# Shaping a minibinder against dTDP-4-dehydrorhamnose 3,5-epimerase

The starting design is a 92-residue minibinder that lays its strands against a bacterial dTDP-4-dehydrorhamnose 3,5-epimerase. Structures and outcomes alike come from comparing computed models, and none is measured.

Target: MKFTPDPRLSDIILIEPDVLSDNRGYFFESYHRDKFTDAGIIDRFVQDNQSYSSKGTLRGLHLQREPKGQAKCIRCLDGSIFDVAVDVRPASATFGLWTAYSLSASNYQMLYIPSGFAHGFLVLSDTATIQYKCSETYSQAHELCLRYDDPAVNITWPDTSCLIVSEKDQQGLSLDAFMHP

Starting design: MKKYELDTNETKTENVFILQAFFELPNATEDDIEEAADDLYDLALERLKELGLEVDESDIKEAPISPGATPEDPESDYFMVMWIANLTNAKQ

Structure prediction before any mutation:
Amino acid sequence: MKFTPDPRLSDIILIEPDVLSDNRGYFFESYHRDKFTDAGIIDRFVQDNQSYSSKGTLRGLHLQREPKGQAKCIRCLDGSIFDVAVDVRPASATFGLWTAYSLSASNYQMLYIPSGFAHGFLVLSDTATIQYKCSETYSQAHELCLRYDDPAVNITWPDTSCLIVSEKDQQGLSLDAFMHP
Amino acid sequence: MKKYELDTNETKTENVFILQAFFELPNATEDDIEEAADDLYDLALERLKELGLEVDESDIKEAPISPGATPEDPESDYFMVMWIANLTNAKQ
Repeated sequence: MKFTPDPRLSDIILIEPDVLSDNRGYFFESYHRDKFTDAGIIDRFVQDNQSYSSKGTLRGLHLQREPKGQAKCIRCLDGSIFDVAVDVRPASATFGLWTAYSLSASNYQMLYIPSGFAHGFLVLSDTATIQYKCSETYSQAHELCLRYDDPAVNITWPDTSCLIVSEKDQQGLSLDAFMHP
Repeated sequence: MKKYELDTNETKTENVFILQAFFELPNATEDDIEEAADDLYDLALERLKELGLEVDESDIKEAPISPGATPEDPESDYFMVMWIANLTNAKQ
């Protein structure tokens, strides 16, 4: 299992499992507490979520504010997604910077996103099924949403021709709102 | 010999082609990073040609990921570059 810190947002970690394949299929560890801990991922994951989404679905960018902050570990079970994280920690030297990874059923890649980052994704394939682990349970009172198209963040979404975005996500806050919470 | 080796990851769907790479380069300058981005662009064009796709240059964008030192890792030698092609108008 390989753990690679994002070069720009080094608290974000790309996770590449060791995939064992033979003529029957494949096997890999999608989570291993000790291997994650050795790589600096010390969160206790307490809730797993799964979603199924159609092409052009954009979900996010979401986080929960402290004390209900969520670290997440995202994987794509079927299809392909463009998975994005934005640093919205007001005291961070990388505030407002973003990174992204293509996660797919064929590349097996997973992304660790610590608390304090806004997370979202765009479905690239006809459909996508994702699963992610959370270090804290859902709290509606602590939800925050960063606008996916905020010009100060300026995320390079691969395809914006036919986006499907919930009304709630269309009403996300500007980046400036996170500077002065 | 190149100063670095690109560790690439390719994604292709009906409407999107993405080529992403990591590399390690101690003491990289902005020019070194631009050279790596240019090398990745050339690889992306080669892959698109191999896939039988004719893509307009205006449909290919670099994700503006600025590699470099942070206060948390001021001497990082690791970098990432990414090119994204919109295939909606591509010809075969």

Binder I18, M82 and I84 gather around target F82, while binder V16, I18 and I84 touch target P158. Nearby, binder F22 and M80 rest on target P7 and Y101. Hydrogen bonds and salt bridges add to this packing.

Each round makes one substitution in the working design, the best binder so far.

## 1. N15E

Does the N15E variant bind the target less or more avidly than the starting design?

Prediction: Less avidly.

Binder loop residue N15 only grazes target K55 and D159. Glutamate forms a salt bridge with K55, but binder E14 loses its own, and the new charge lies near the acidic D159. Trading one bridge for another while adding repulsion is probably a poor exchange. N15 stays.

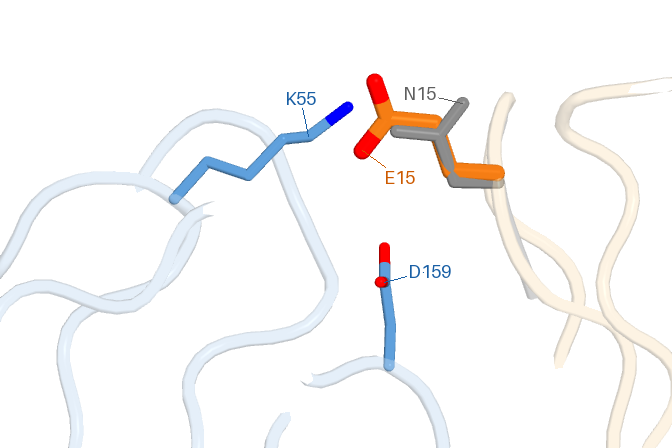
N15E near target K55 and D159, with the old side chain gray, the new one orange and target residues blue. Only one of the repeated predictions is pictured each time, with dashes for its possible hydrogen bonds; some don't hold up in repeat predictions, and the text doesn't count them.

## 2. N9R

If you try N9R, what do you anticipate for binding?

Prediction: A decline.

N9, in the binder's first strand, hydrogen-bonds to target Q109. The longer arginine instead reaches the backbone of target P5 and packs against P7. The pose shifts, breaking the salt bridge from binder D7 to target K2 and the hydrogen bond from binder T13 to target L124. These losses appear to outweigh the new contacts, and N9 remains.

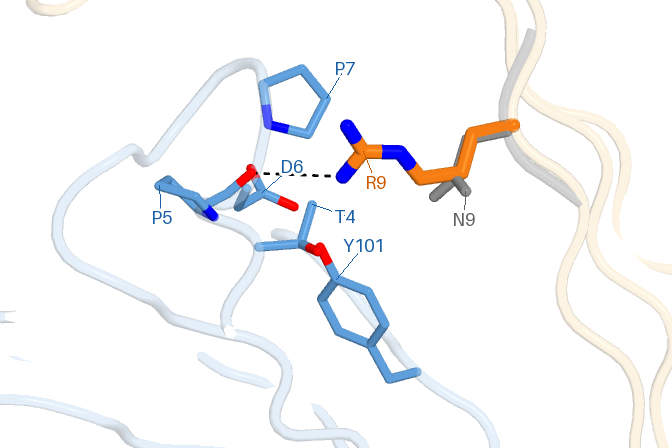
N9R with target T4, P5, D6, P7 and Y101, the old binder overlaid on the new pose.

## 3. E14I

In which direction does E14I move binding?

Prediction: Steeply downward.

Binder loop residue E14 pairs with target K55, despite the like charge of target D126 nearby. With isoleucine, no reliable complex emerges. A hydrocarbon side chain cannot form the salt bridge and probably suits these charged surroundings badly. E14 is kept.

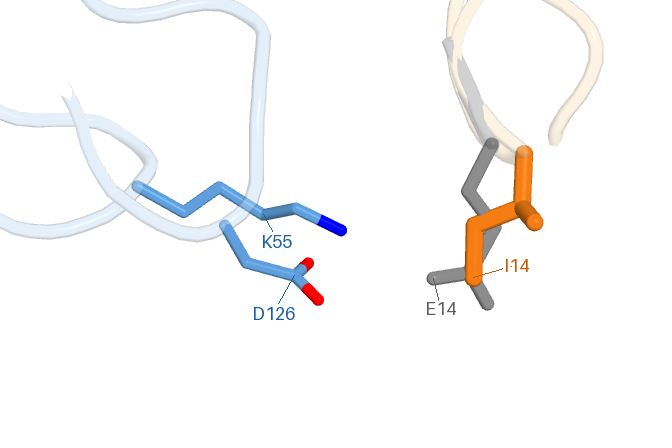
E14I near target K55 and D126, the variant overlaid on the earlier pose.

## 4. Q20V

What does Q20V do to complex formation?

Prediction: It is strongly disfavoured.

From the binder's second strand, Q20 hydrogen-bonds to the backbone of target A100 and lies against Y101. The valine variant has no convincing docked arrangement, plausibly because valine lacks both the reach and the amide. The substitution is dropped.

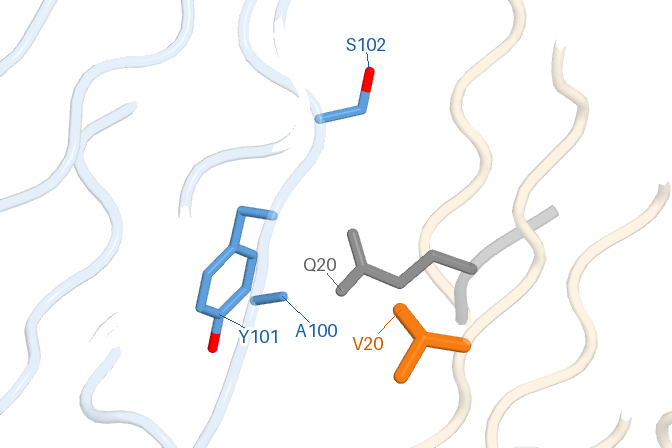
Q20V beside target A100, Y101 and S102.

## 5. V16F

Does V16F give better affinity than the working design has?

Prediction: No, far poorer affinity.

V16, also in the second strand, sits against target P158. Phenylalanine keeps the position hydrophobic, yet the binder's placement becomes uncertain. The ring may simply be too large, so valine stays.

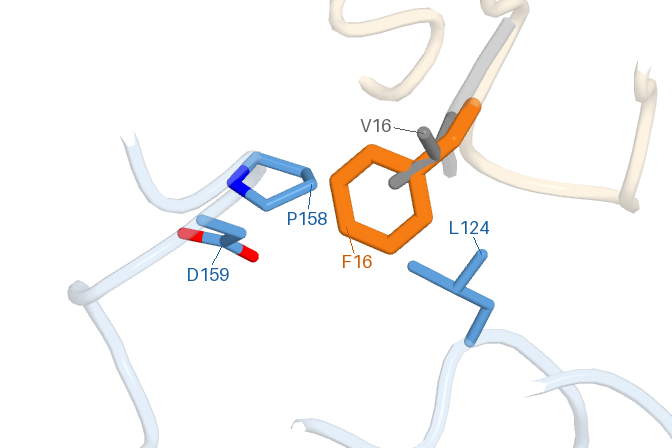
V16F among target L124, P158 and D159.

## 6. I18Y

Can you tell whether the I18Y variant binds less or more avidly?

Prediction: Much less avidly.

I18, further along that strand, contacts both F82 and P158 of the target. With tyrosine, the model finds no dependable fit. Extra bulk and a hydroxyl probably disturb this nonpolar patch. I18 is retained.

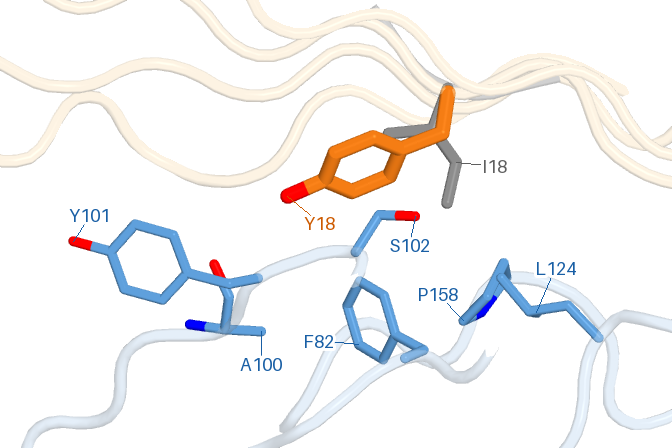
I18Y with target F82, A100, Y101, S102, L124 and P158.

## 7. I84L

What would you expect for binding if you tried I84L?

Prediction: Essentially no change.

I84, in the binder's fourth strand, also meets target F82 and P158, and leucine keeps both contacts. At equal size and hydrophobicity, branching seems to matter little here. With nothing gained, isoleucine stays.

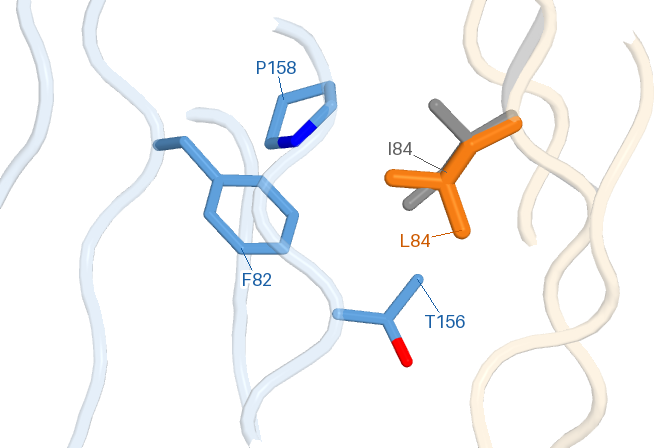
I84L beside target F82, T156 and P158.

## 8. L25I

Which way does binding go with L25I?

Prediction: Upward, as binding improves.

At this second-strand position, neither side chain has a lasting contact with the target. Elsewhere, binder N9 gains a hydrogen bond to target N107, binder Y78 gains one to the backbone of target P5, and binder K61 settles against target T156. The effect looks indirect, perhaps arising from isoleucine's preference for strands. L25I enters the working design.

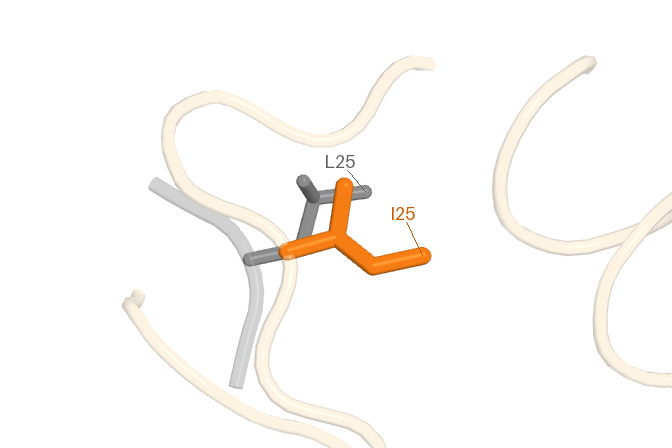
L25I, with no target residue close enough to draw.

## 9. M82R

How does M82R affect formation of the complex?

Prediction: It is heavily disfavoured.

M82, in the binder's fourth strand, lies against the target's F82 ring. Arginine leaves the complex without a trustworthy pose, probably because a large charged group is costly to bury there. Methionine stays.

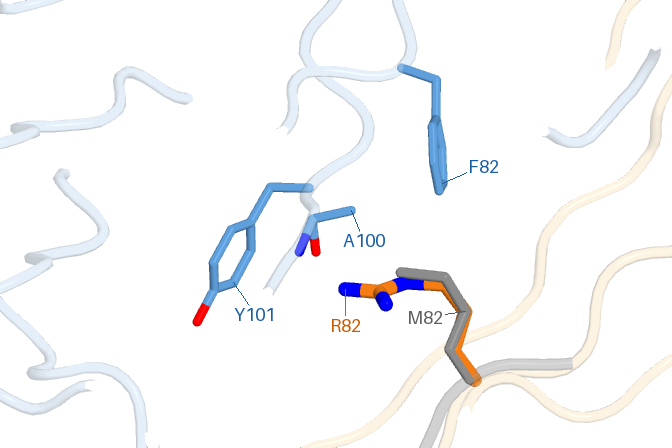
M82R near target F82, A100 and Y101, the variant overlaid on the earlier pose.

## 10. S66G

Does S66G raise affinity above that of the working design?

Prediction: No, about equal affinity.

Binder loop residue S66 touches and hydrogen-bonds to target R8, which glycine merely brushes. The hydrogen bonds from binder N9 to target N107 and from binder Y78 to target P5 also disappear. The contacts do not explain why these losses cost so little. The working design keeps serine.

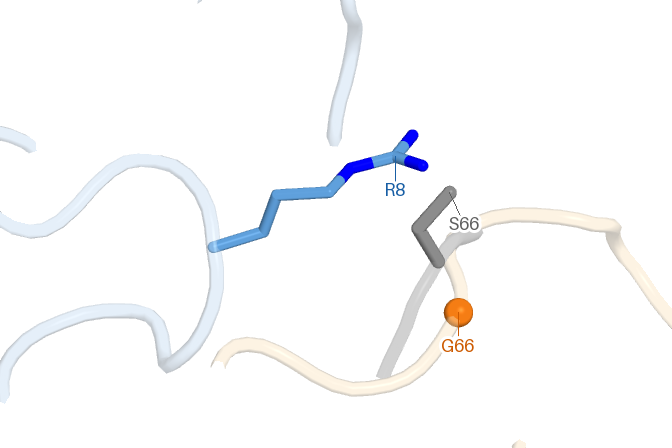
S66G beside target R8.

## 11. P67V

Would you say the P67V variant binds less or more avidly?

Prediction: More avidly.

P67, in the same binder loop, makes no consistent target contact, and valine only skims target P7. However, binder V16 now packs against target L124 and binder I84 against target T156, while binder I65 leaves target W98. Removing proline's backbone constraint may let the strands seat better. P67V joins L25I in the working design.

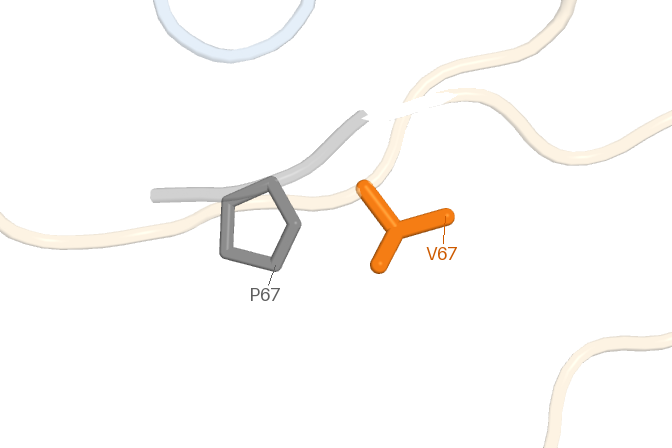
P67V, the old binder overlaid on the new pose, with no target residue close enough to draw.

## 12. F79W

Suppose you try F79W: what happens to binding?

Prediction: A large decline.

At this fourth-strand position, either ring makes only glancing contact with target P7. Binder M80 loses target Y101, while binder Y78 picks up target T4. Such small changes hardly explain the drop, although the larger ring might strain the binder's own packing. F79 remains.

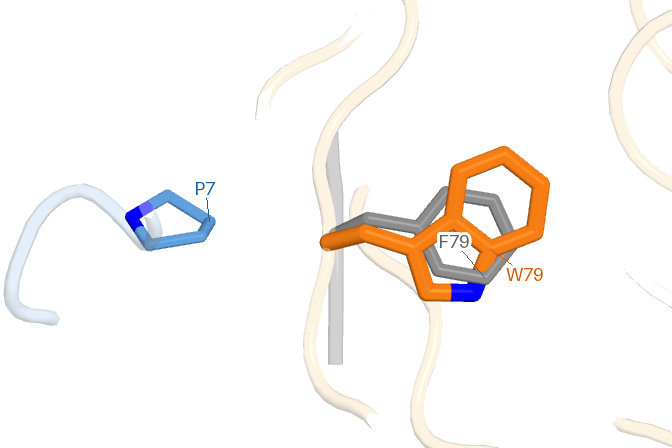
F79W near target P7.

## 13. S66D

In which direction does binding change with S66D?

Prediction: Downward, as binding deteriorates.

Aspartate in this binder loop stays against target R8 and replaces serine's hydrogen bond with a salt bridge. The contacts offer no reason for the decline, though an exposed ion pair may not repay the cost of shedding water. Aspartate is not adopted.

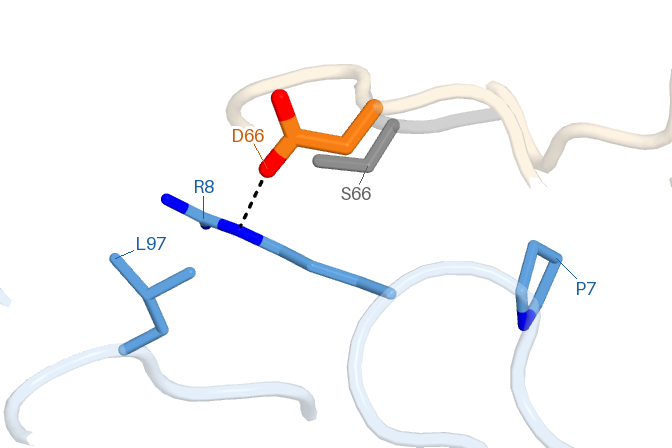
S66D with target P7, R8 and L97.

## 14. P64E

What outcome do you foresee for complex formation with P64E?

Prediction: It is disfavoured.

Binder loop residue P64 nestles against target R8 and W98. Glutamate instead hydrogen-bonds to target N154 and, through the backbone, to T156. The packing gained with P67V disappears, as does binder Y78's hydrogen bond to target P5. The new polar contacts seem a poor replacement, and proline stays.

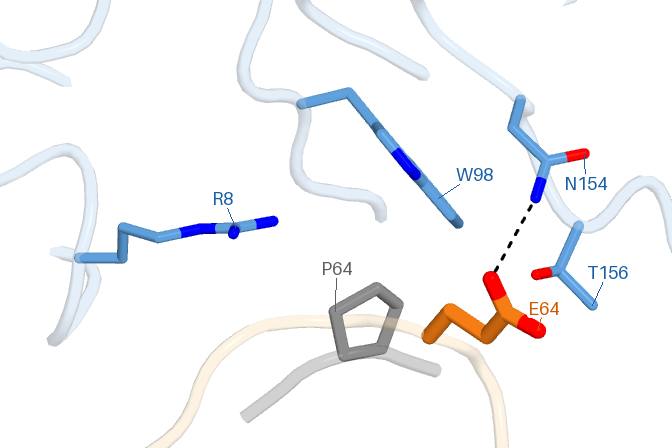
P64E with target R8, W98, N154 and T156.

## 15. S66G

With P67V now in place, does S66G give better affinity than the working design has?

Prediction: Yes, better affinity.

Glycine again gives up the hydrogen bond to target R8, only grazing it and P7, and binder M82 loses contact with target F82. These losses do not explain the gain. Since only P67V separates this round from round 10, the loop may benefit from glycine's flexibility once the neighbouring proline is gone. S66G is carried forward.

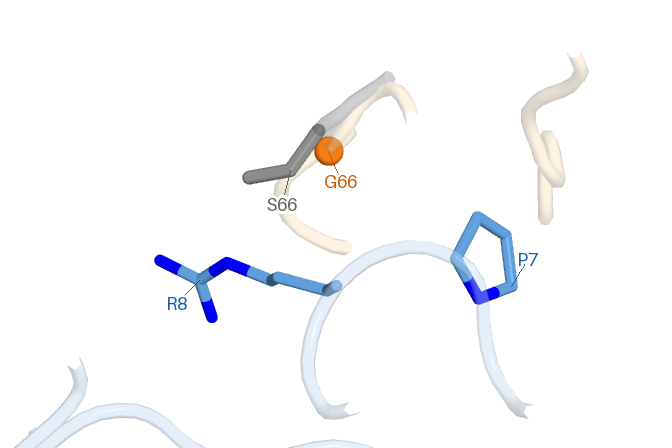
S66G near target P7 and R8.

## What this target wants

The best design carries L25I/S66G/P67V and is predicted to bind far better than the start.

Final design: MKKYELDTNETKTENVFILQAFFEIPNATEDDIEEAADDLYDLALERLKELGLEVDESDIKEAPIGVGATPEDPESDYFMVMWIANLTNAKQ

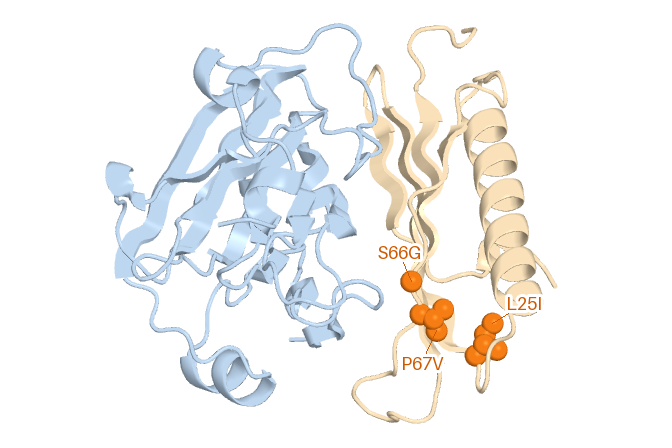
The final complex, with the target pale blue, the binder pale orange and side chains that differ from the start as orange spheres.

The predictions favour compact aliphatic side chains at binder positions 16, 18 and 84, covering target F82, L124, T156 and P158, with leucine tolerated at 84. Binder F22 and M80 cover target P7 and Y101, and P64 rests on target R8 and W98.

Among polar contacts, the models favour an acid at binder position 14 for target K55 and a neutral N15, which ends up hydrogen-bonded to target D159. Binder T11, T13, Y78 and N86 add hydrogen bonds. Glutamine is preferred to valine at 20, although its original contacts are not evident in the final model.

The computed gains come from positions with little final target contact: isoleucine at 25, and glycine at 66 alongside valine at 67. The predictions argue against larger rings at 16, 18 and 79, arginine at 9 or 82, and acids at 15, 64 or 66, even where these form a new salt bridge or hydrogen bond.